User: Which surface of Paenibacillus exosporium protein C does this 75-residue minibinder cover?

Target: MPYTTGAVYNPPTGSTHLDRIQISCLNDSIISPINLTLQIFHFRGASFTRVAVGETLFQLNPQQLVVQTYSVALADYYEVQINFYSAVDTIINIFALDAGGNILDRILQSELTNIDRLSIIST

Starting binder: MTLEEVEELFSAKLKEKLSDVSGIKVERVEQNGEPIYRVSFRNNDQGIDQIIFLPQYMVEKDDFELDDYFYLEKQ

A model of the two together, with the target as the first chain:
């Protein structure tokens, strides 16, 4: 079942400018592996069109944590889309960090929006 | 740059962070009319398949840094 953060604003100046996001993906199941797809997008410039910057496909073993870090420093907005290919207990946290590694924002799994399908990365 | 030169560049950049990476492939594609490199590889340190998309003009600058777009971390 796919989810999105939606477009998340990155303030262009000051102490609130975001450098990177850290996405933690935990499989809370004790018996079942899960398959995940992460897609990272930037929105830049006047058109604000969705630009894919990364995609990661992986399987999480039971009780496994995987952490992925993506730059957002050049983005005016960023978006994370996540798809679970099977119904399992996956726990997602997203931390937005400044250049010094300070956590400036956090997106909880309960704040993600359910969507019908992942965006198509047209290349 | 040729695709072979770009693959060598990304191989060097990925191996700075990862001890075990395979299947590095680079394609020239477009996204929203902009020429980009689509770089795919297997991150064997984490057991995951990854794809990154990078504007061609940024990759070909003298000061290109992979961490401006994508960070590689071990588990």
């Amino acid at each position: 079942m796919p989810y999105t953060t939606g477009a998340v604003y990155n303030p262009p100046t000051g102490s609130t400018h975001l450098d990177r996001i850290q996405i933690s993906c935990l499989n809370d199941s004790i018996i079942s592996p899960i398959n995940l797809t992460l897609q990272i997008f930037h929105f830049r410039g006047a058109s604000f069109t969705r630009v894919a910057v990364g995609e990661t496909l992986f399987q999480l073993n039971p009780q496994q944590l995987v952490v992925q870090t993506y730059s957002v420093a050049l983005a005016d907005y960023y978006e994370v889309q996540i798809n679970f290919y099977s119904a399992v207990d996956t726990i997602i946290n997203i931390f937005a960090l400044d250049a010094g590694g300070n956590i400036l924002d956090r997106i909880l799994q309960s704040e993600l929006t359910n969507i019908d399908r992942l965006s198509i990365i047209s290349t | 740059m040729t695709l072979e030169e770009v693959e060598e560049l990304f191989s060097a950049k990925l191996k700075e962070k990862l001890s075990d990476v395979s299947g590095i492939k680079v394609e020239r594609v477009e996204q929203n009319g902009e020429p980009i490199y689509r770089v795919s590889f297997r991150n064997n340190d984490q057991g995951i398949d990854q794809i990154i998309f990078l504007p061609q003009y940024m990759v070909e600058k003298d000061d290109f840094e992979l961490d401006d777009y994508f960070y590689l971390e071990k588990q």

Advisor: Mainly the target strands spanning Val51 to Phe58 and Val66 to Ser71. The binder's third strand pairs with the first stretch, and a loop near its C-terminus follows the second. All structures and binding effects here are computed, not measured. Each candidate is compared with the template, the best design so far.

User: Should the binder mutations Y69N, Y71D and Q75M go into affinity maturation?

Advisor: No; they are predicted to undermine binding. Replacing the binder's loop tyrosines costs their backbone pairing with target Ser71 and Thr69, and their packing against target Leu74, Arg20 and Tyr70. Binder position 75 makes no lasting contact either way.

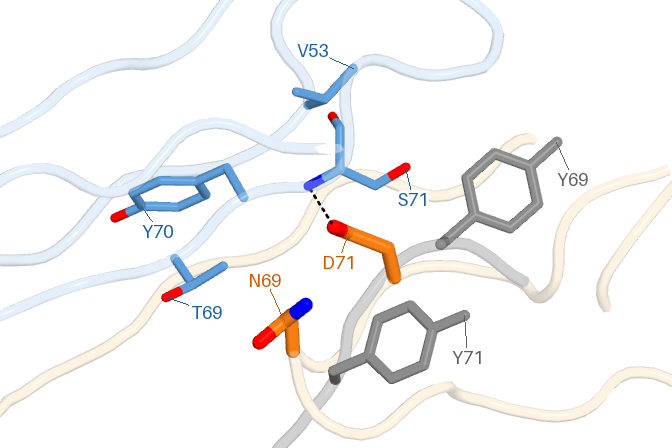
Y71D and Y69N near target Thr69 to Ser71, with the old binder overlaid on the new pose, old side chains gray, new ones orange and target residues blue. In every panel, a dashed line is a polar contact in that particular model; the text counts only contacts that most of the models share.

User: What happens to binding with D49N and Q50S?

Advisor: Predicted binding stays about the same, so the template is kept. Binder residue 49 still pairs with target Leu57 through its backbone. The short binder Ser50 gives up hydrogen bonds to target Thr56 and Gln68, which suggests they are dispensable here.

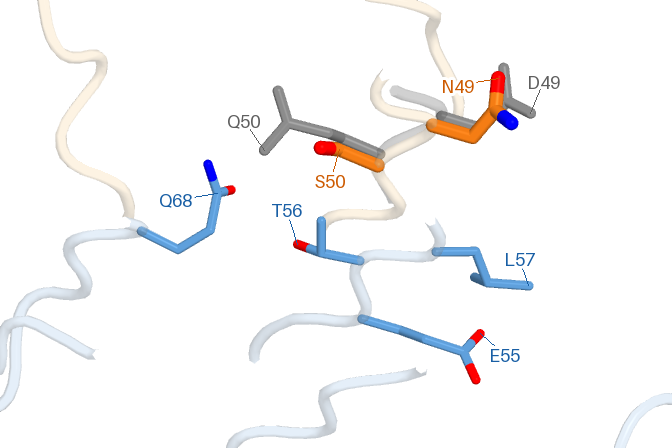
Q50S and D49N beside target Glu55, Thr56, Leu57 and Gln68.

User: How do F53H, Y71T and E73Y affect the thermodynamic favourability of binding?

Advisor: It goes down in the prediction. Binder Phe53 lies against a largely nonpolar patch including target Ala52, Val53 and Ile121, whereas the more polar histidine turns to target Glu55. Binder Thr71 retains only target Thr69, and binder Tyr73 just grazes target Val67.

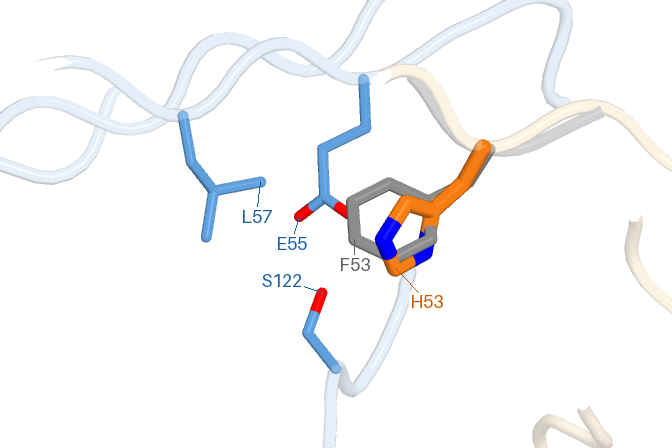
F53H near target Glu55, Leu57 and Ser122, with the old binder overlaid on the new pose.

User: What is the expected affinity change for Q31D, Q50N and F53V?

Advisor: A decrease is expected. No reliable pose emerges, so the new contacts are unknown. In the template, Gln31 and Phe53 both meet target Ala52, and shorter side chains may fail to reach it.

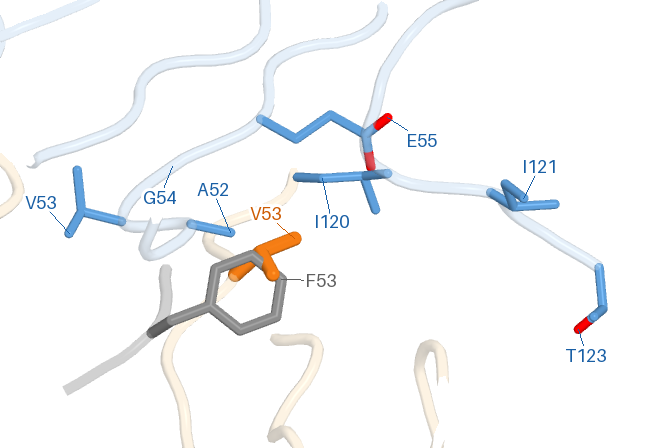
F53V with target Ala52 to Glu55, Ile120 and Ile121.

User: Consider Q31Y, Q46N and I48W. Do they raise, lower or preserve binding?

Advisor: They sharply lower predicted binding, and the binder cannot be placed with confidence. Tryptophan may be too bulky where binder Ile48 rests on target Thr56 and Phe58. The hydrogen bonds from the two binder glutamines to target Ala52 and Gln68 are also at risk.

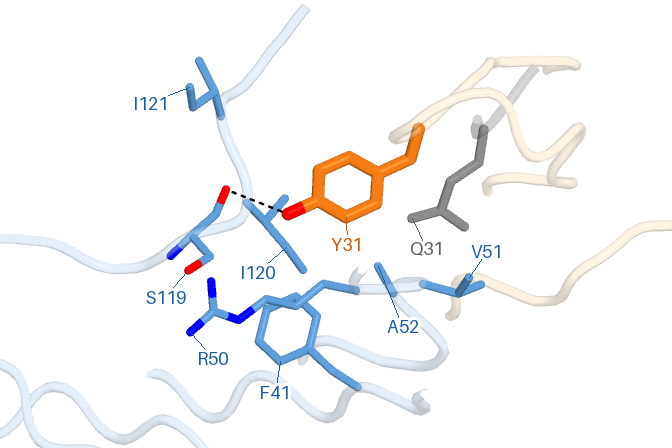
Q31Y with target Arg50 to Ala52 and Ser119 to Ile121.

User: Should I36Y, D49I and Y71F go into affinity maturation?

Advisor: Yes; they are predicted to boost binding, and this candidate becomes the template. Tyr36, on the binder's second strand, now reaches target Val51, while binder Ile49 keeps the backbone pairing with target Leu57. Binder Phe71, lacking the hydroxyl, loses a hydrogen bond to target Asp19 but keeps its ring packing. The added nonpolar surface may help, though no single mutation can be credited.

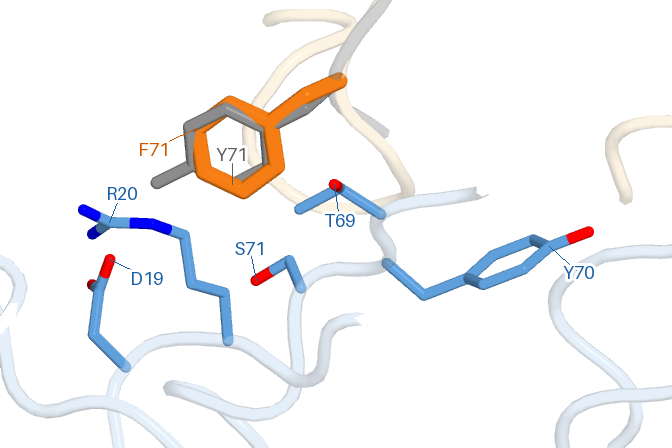
Y71F among target Asp19, Arg20 and Thr69 to Ser71.

User: What happens if N32S and F53V are introduced?

Advisor: Modelled binding decreases steeply, with no trustworthy pose. In the template, Asn32 touches target Thr49 and hydrogen-bonds to the backbone of target Arg50, while Phe53 covers target Ala52, Val53 and Ile120. The earlier F53V candidate also lacks a reliable pose, so valine may be too small.

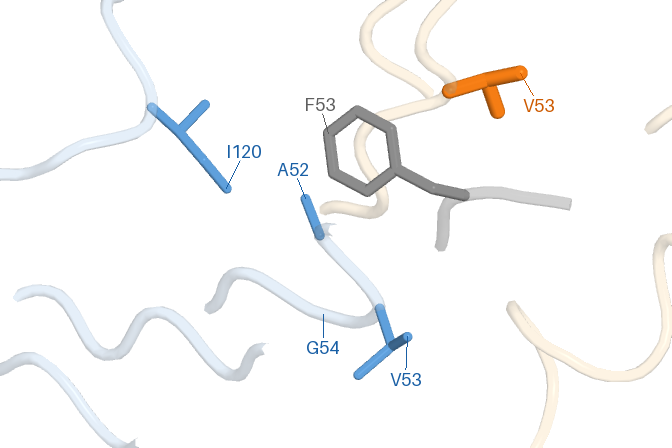
F53V against target Ala52, Val53, Gly54 and Ile120.

User: How is the favourability of binding affected by E27R, Q31H and F70Y?

Advisor: It is computed to go far down. Binder His31 loses glutamine's hold on target Val51 and Ala52, and binder Asn32 and Tyr36 lose their packing nearby. A new hydrogen bond from binder Arg27 to target Thr123 apparently cannot compensate. Either ring at binder position 70 rests on target Tyr70.

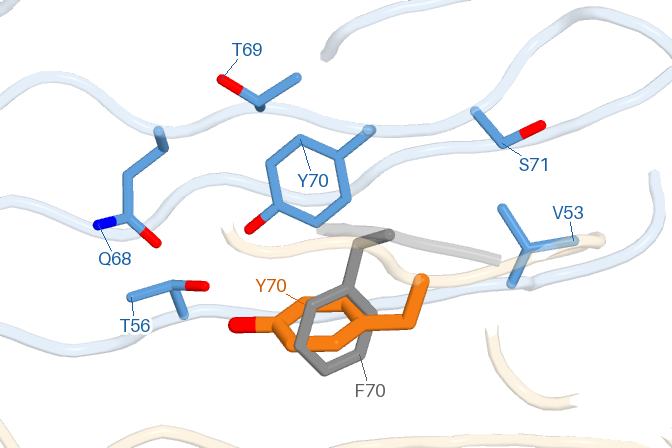
F70Y near target Val53, Thr56 and Gln68 to Ser71.

User: What affinity change is expected for I52V, F53L and F70M?

Advisor: A predicted decrease. Binder Leu53 keeps target Ala52 and Val53 but misses Ile120. Binder Met70 still meets target Tyr70, and binder position 52 remains marginal. Removing two aromatic rings may thin the packing.

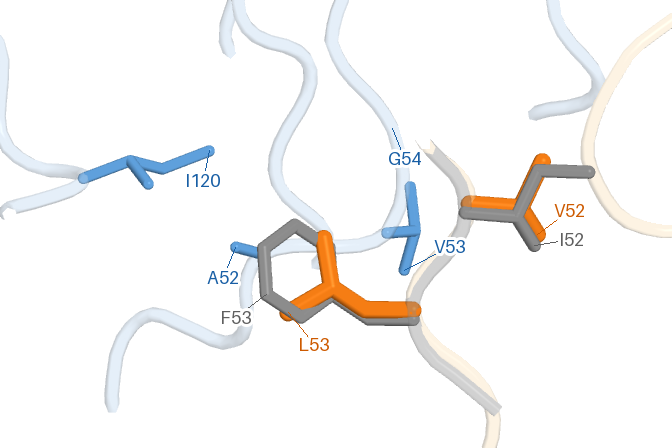
F53L and I52V beside target Ala52 to Gly54 and Ile120.

User: Do F53P, D67L and D68G raise, lower or preserve binding?

Advisor: They greatly lower predicted binding, and the pose shifts. Proline has no backbone NH to offer a neighbouring strand, which may explain why binder residue 53 loses its pairing with target Val53 and moves to Glu55 and Leu57. Binder Gln31 lets go of target Val51 and Ala52, binder Gly68 leaves target Leu74, and binder Leu67 holds nothing.

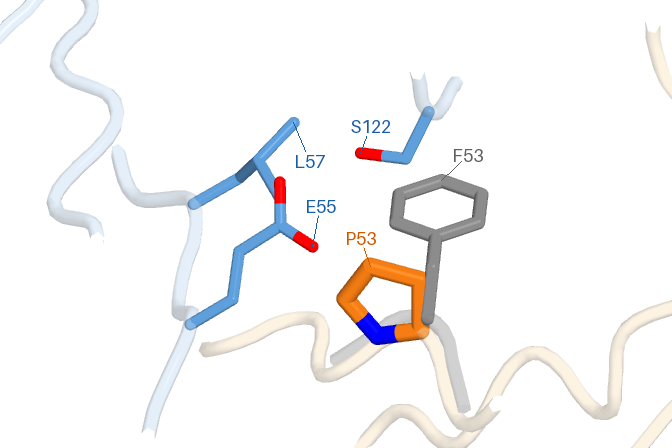
F53P near target Glu55, Leu57 and Ser122, with the old binder overlaid on the new pose.

User: Should E27Y, I48N and F53L go into affinity maturation?

Advisor: They are optional; predicted binding seems largely unaffected, so the template stays. This time binder Leu53 reaches target Ile121 as well as Ala52 and Val53, suggesting leucine can sometimes serve. Binder Asn48 still lies against target Thr56 and Phe58, and binder Tyr27 finds no stable partner.

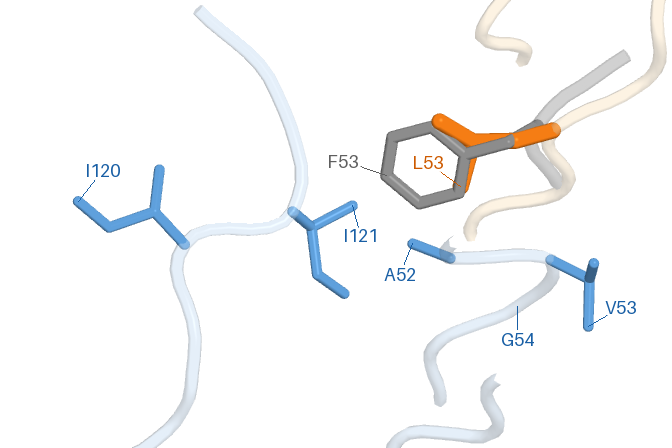
F53L with target Ala52 to Gly54, Ile120 and Ile121.

User: What happens to binding with I48V and Q50N?

Advisor: Modelled binding increases, and both mutations join the template. Binder Val48 keeps the packing against target Thr56 and Phe58, while binder Asn50 hydrogen-bonds to target Thr56 as well as Gln68. Binder Gln46 gains hydrogen bonds to target Gln68 and the backbone of target Val67. The shorter side chains may let the third strand settle more snugly.

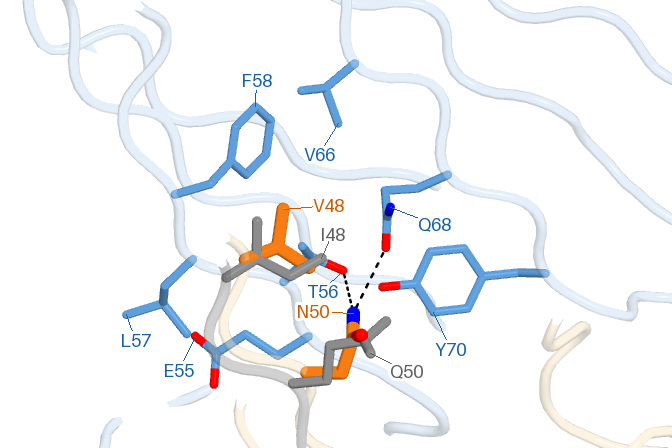
I48V and Q50N among target Glu55 to Phe58, Val66 and Gln68.

User: How do Q46Y, I51Y and F53L affect the favourability of binding?

Advisor: It drops a long way in the prediction. Binder Tyr46 loses both of glutamine's hydrogen bonds, and binder Val48 slips off target Thr56. Binder Tyr51 and Leu53 keep their strand pairing, and binder Arg38 gains a salt bridge with target Glu55. The loss at position 46 is a plausible cause, though it is not isolated.

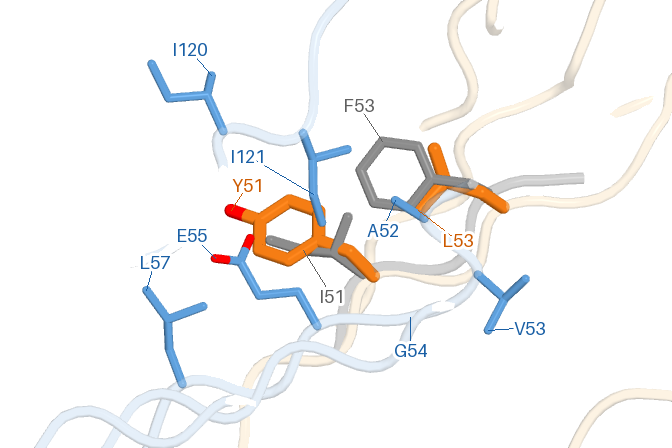
F53L and I51Y beside target Ala52 to Glu55, Leu57 and Ile121.

User: What is the expected affinity change for Q46D and F71L?

Advisor: A decrease is predicted. The shorter, charged binder Asp46 no longer holds target Val67 or Gln68, and binder Asn50 also loses its bond to that glutamine. Binder Leu71 keeps target Arg20 and Thr69 but not Tyr70, so both polar and packing losses may contribute.

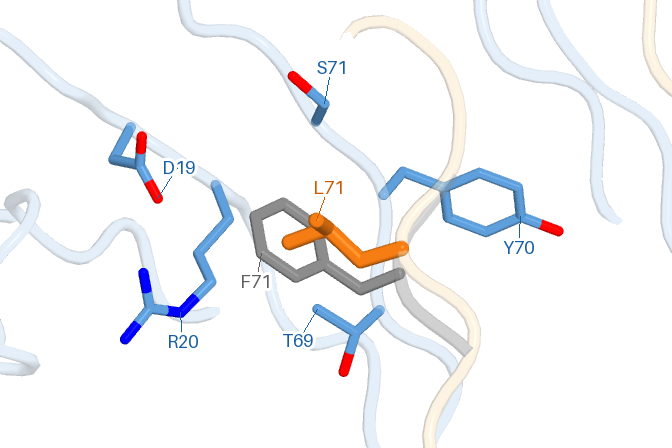
F71L among target Asp19, Arg20 and Thr69 to Ser71.

User: Consider Y36I, I52L and F71K. Do they raise, lower or preserve binding?

Advisor: They roughly preserve computed binding, and the template is unchanged. Binder Lys71 lies along target Arg20, Thr69 and Ser71 and forms a salt bridge with target Asp19. That may offset both the nearby positive charge of Arg20 and the contact with target Val51 that binder Ile36 gives up. Binder Leu52 only brushes the target.

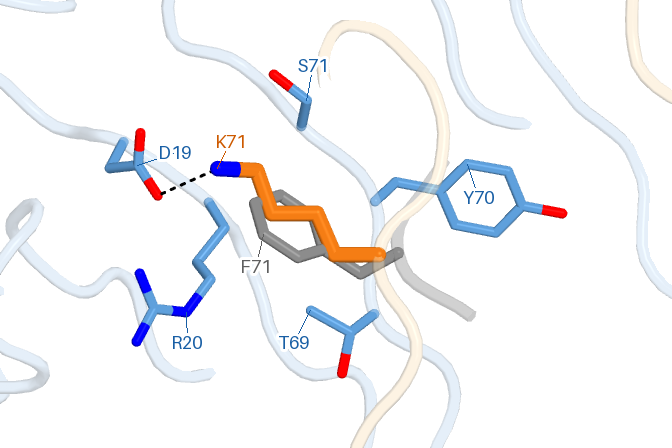
F71K with target Asp19, Arg20 and Thr69 to Ser71.

User: Should M58I, K61R and L72G go into affinity maturation?

Advisor: Yes; they seem to boost predicted binding, and all three enter the template. None of these binder positions, in the second helix and in loops, touches the target consistently before or after, and a few contacts elsewhere disappear. The contacts do not explain this gain.

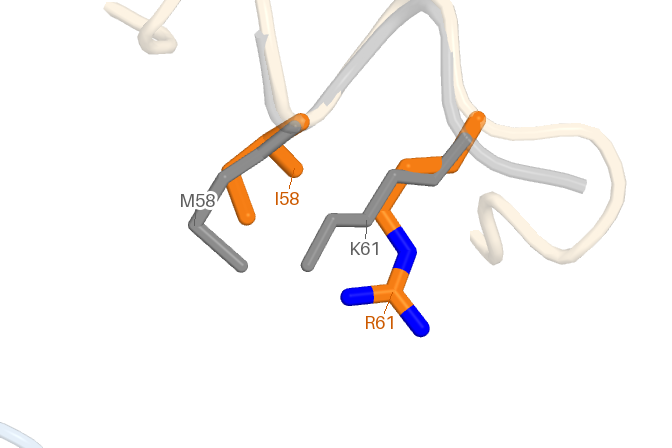
M58I and K61R, with no target residue close enough to draw.

User: What happens if Q31K, Q46K and V48Y are introduced?

Advisor: Predicted binding decreases sharply, and the binder takes a different pose. Binder Lys31 leaves target Val51 and Ala52 for a salt bridge with target Glu55. Binder Lys46 loses the bonds to target Val67 and Gln68, and binder Tyr48 moves from target Thr56 and Phe58 to Val66. As with tryptophan, a large ring may not fit at position 48.

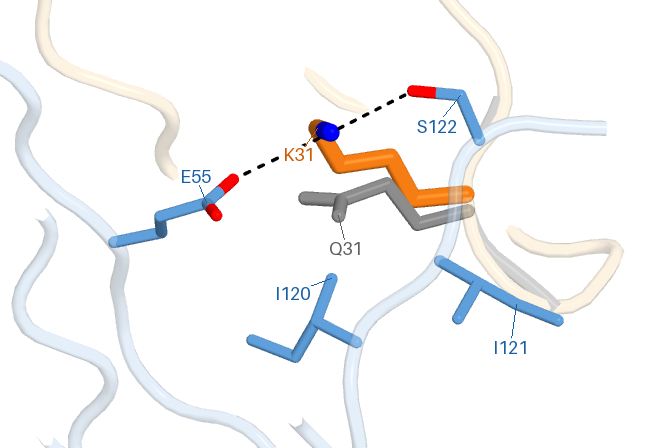
Q31K near target Glu55 and Ile120 to Ser122, with the old binder overlaid on the new pose.

User: How is the favourability of binding affected by Q31I and F71S?

Advisor: It is modelled to fall steeply. The side chain of binder Ile31 cannot hydrogen-bond to the backbone of target Ala52 and scarcely meets that residue. The small binder Ser71 keeps target Thr69 but loses Arg20, Tyr70 and Ser71. Two separate parts of the interface probably loosen together.

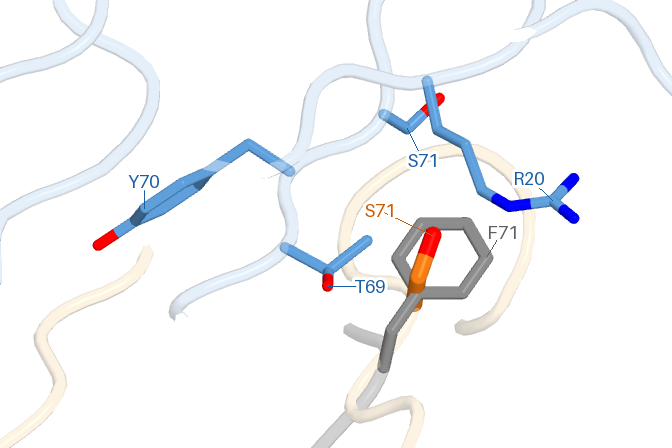
F71S beside target Arg20 and Thr69 to Ser71.

User: Which design is best overall?

Advisor: The template carrying I36Y, I48V, D49I, Q50N, M58I, K61R, Y71F and L72G. It is predicted to bind far better than the starting binder, with a confidently modelled interface.

Final binder: MTLEEVEELFSAKLKEKLSDVSGIKVERVEQNGEPYYRVSFRNNDQGVINIIFLPQYIVERDDFELDDYFFGEKQ

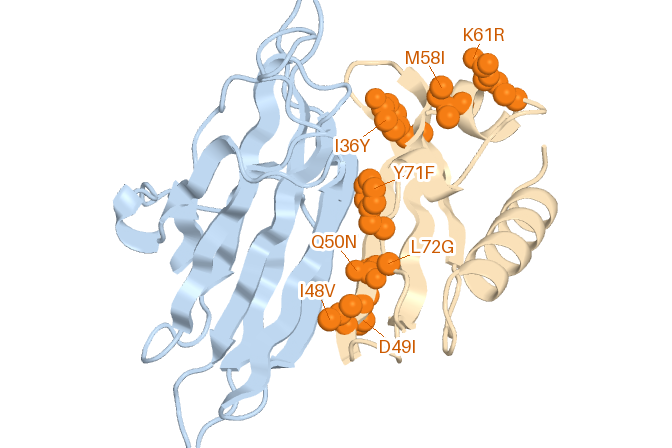
The whole final complex, with the target pale blue, the binder pale orange and side chains that differ from the start as orange spheres.

User: What does this target want from a binder?

Advisor: The predictions favor a strand whose positions 49, 51 and 53 pair through the backbone with target Leu57, Glu55 and Val53 and carry nonpolar side chains. Phenylalanine suits binder position 53, leucine gives mixed results, and valine, histidine and proline appear only in poorer candidates. Binder position 48 seems to need a modest side chain such as valine over target Thr56 and Phe58, rather than a large ring.

They also favor neutral amides around that strand: binder Gln31 at the backbone of target Ala52, and binder Gln46 and Asn50 around target Gln68. Every candidate replacing Gln31 or Gln46 fares worse, so both are worth keeping, while position 50 is more forgiving. Binder Asn32 and Tyr36 add packing at target Thr49 and Val51.

At binder position 71, the predictions favor an aromatic ring spanning target Arg20 and Thr69 to Ser71. Lysine appears tolerated, but aspartate, threonine, serine and leucine are best avoided. Because the mutations always come in groups, each of these preferences is an inference.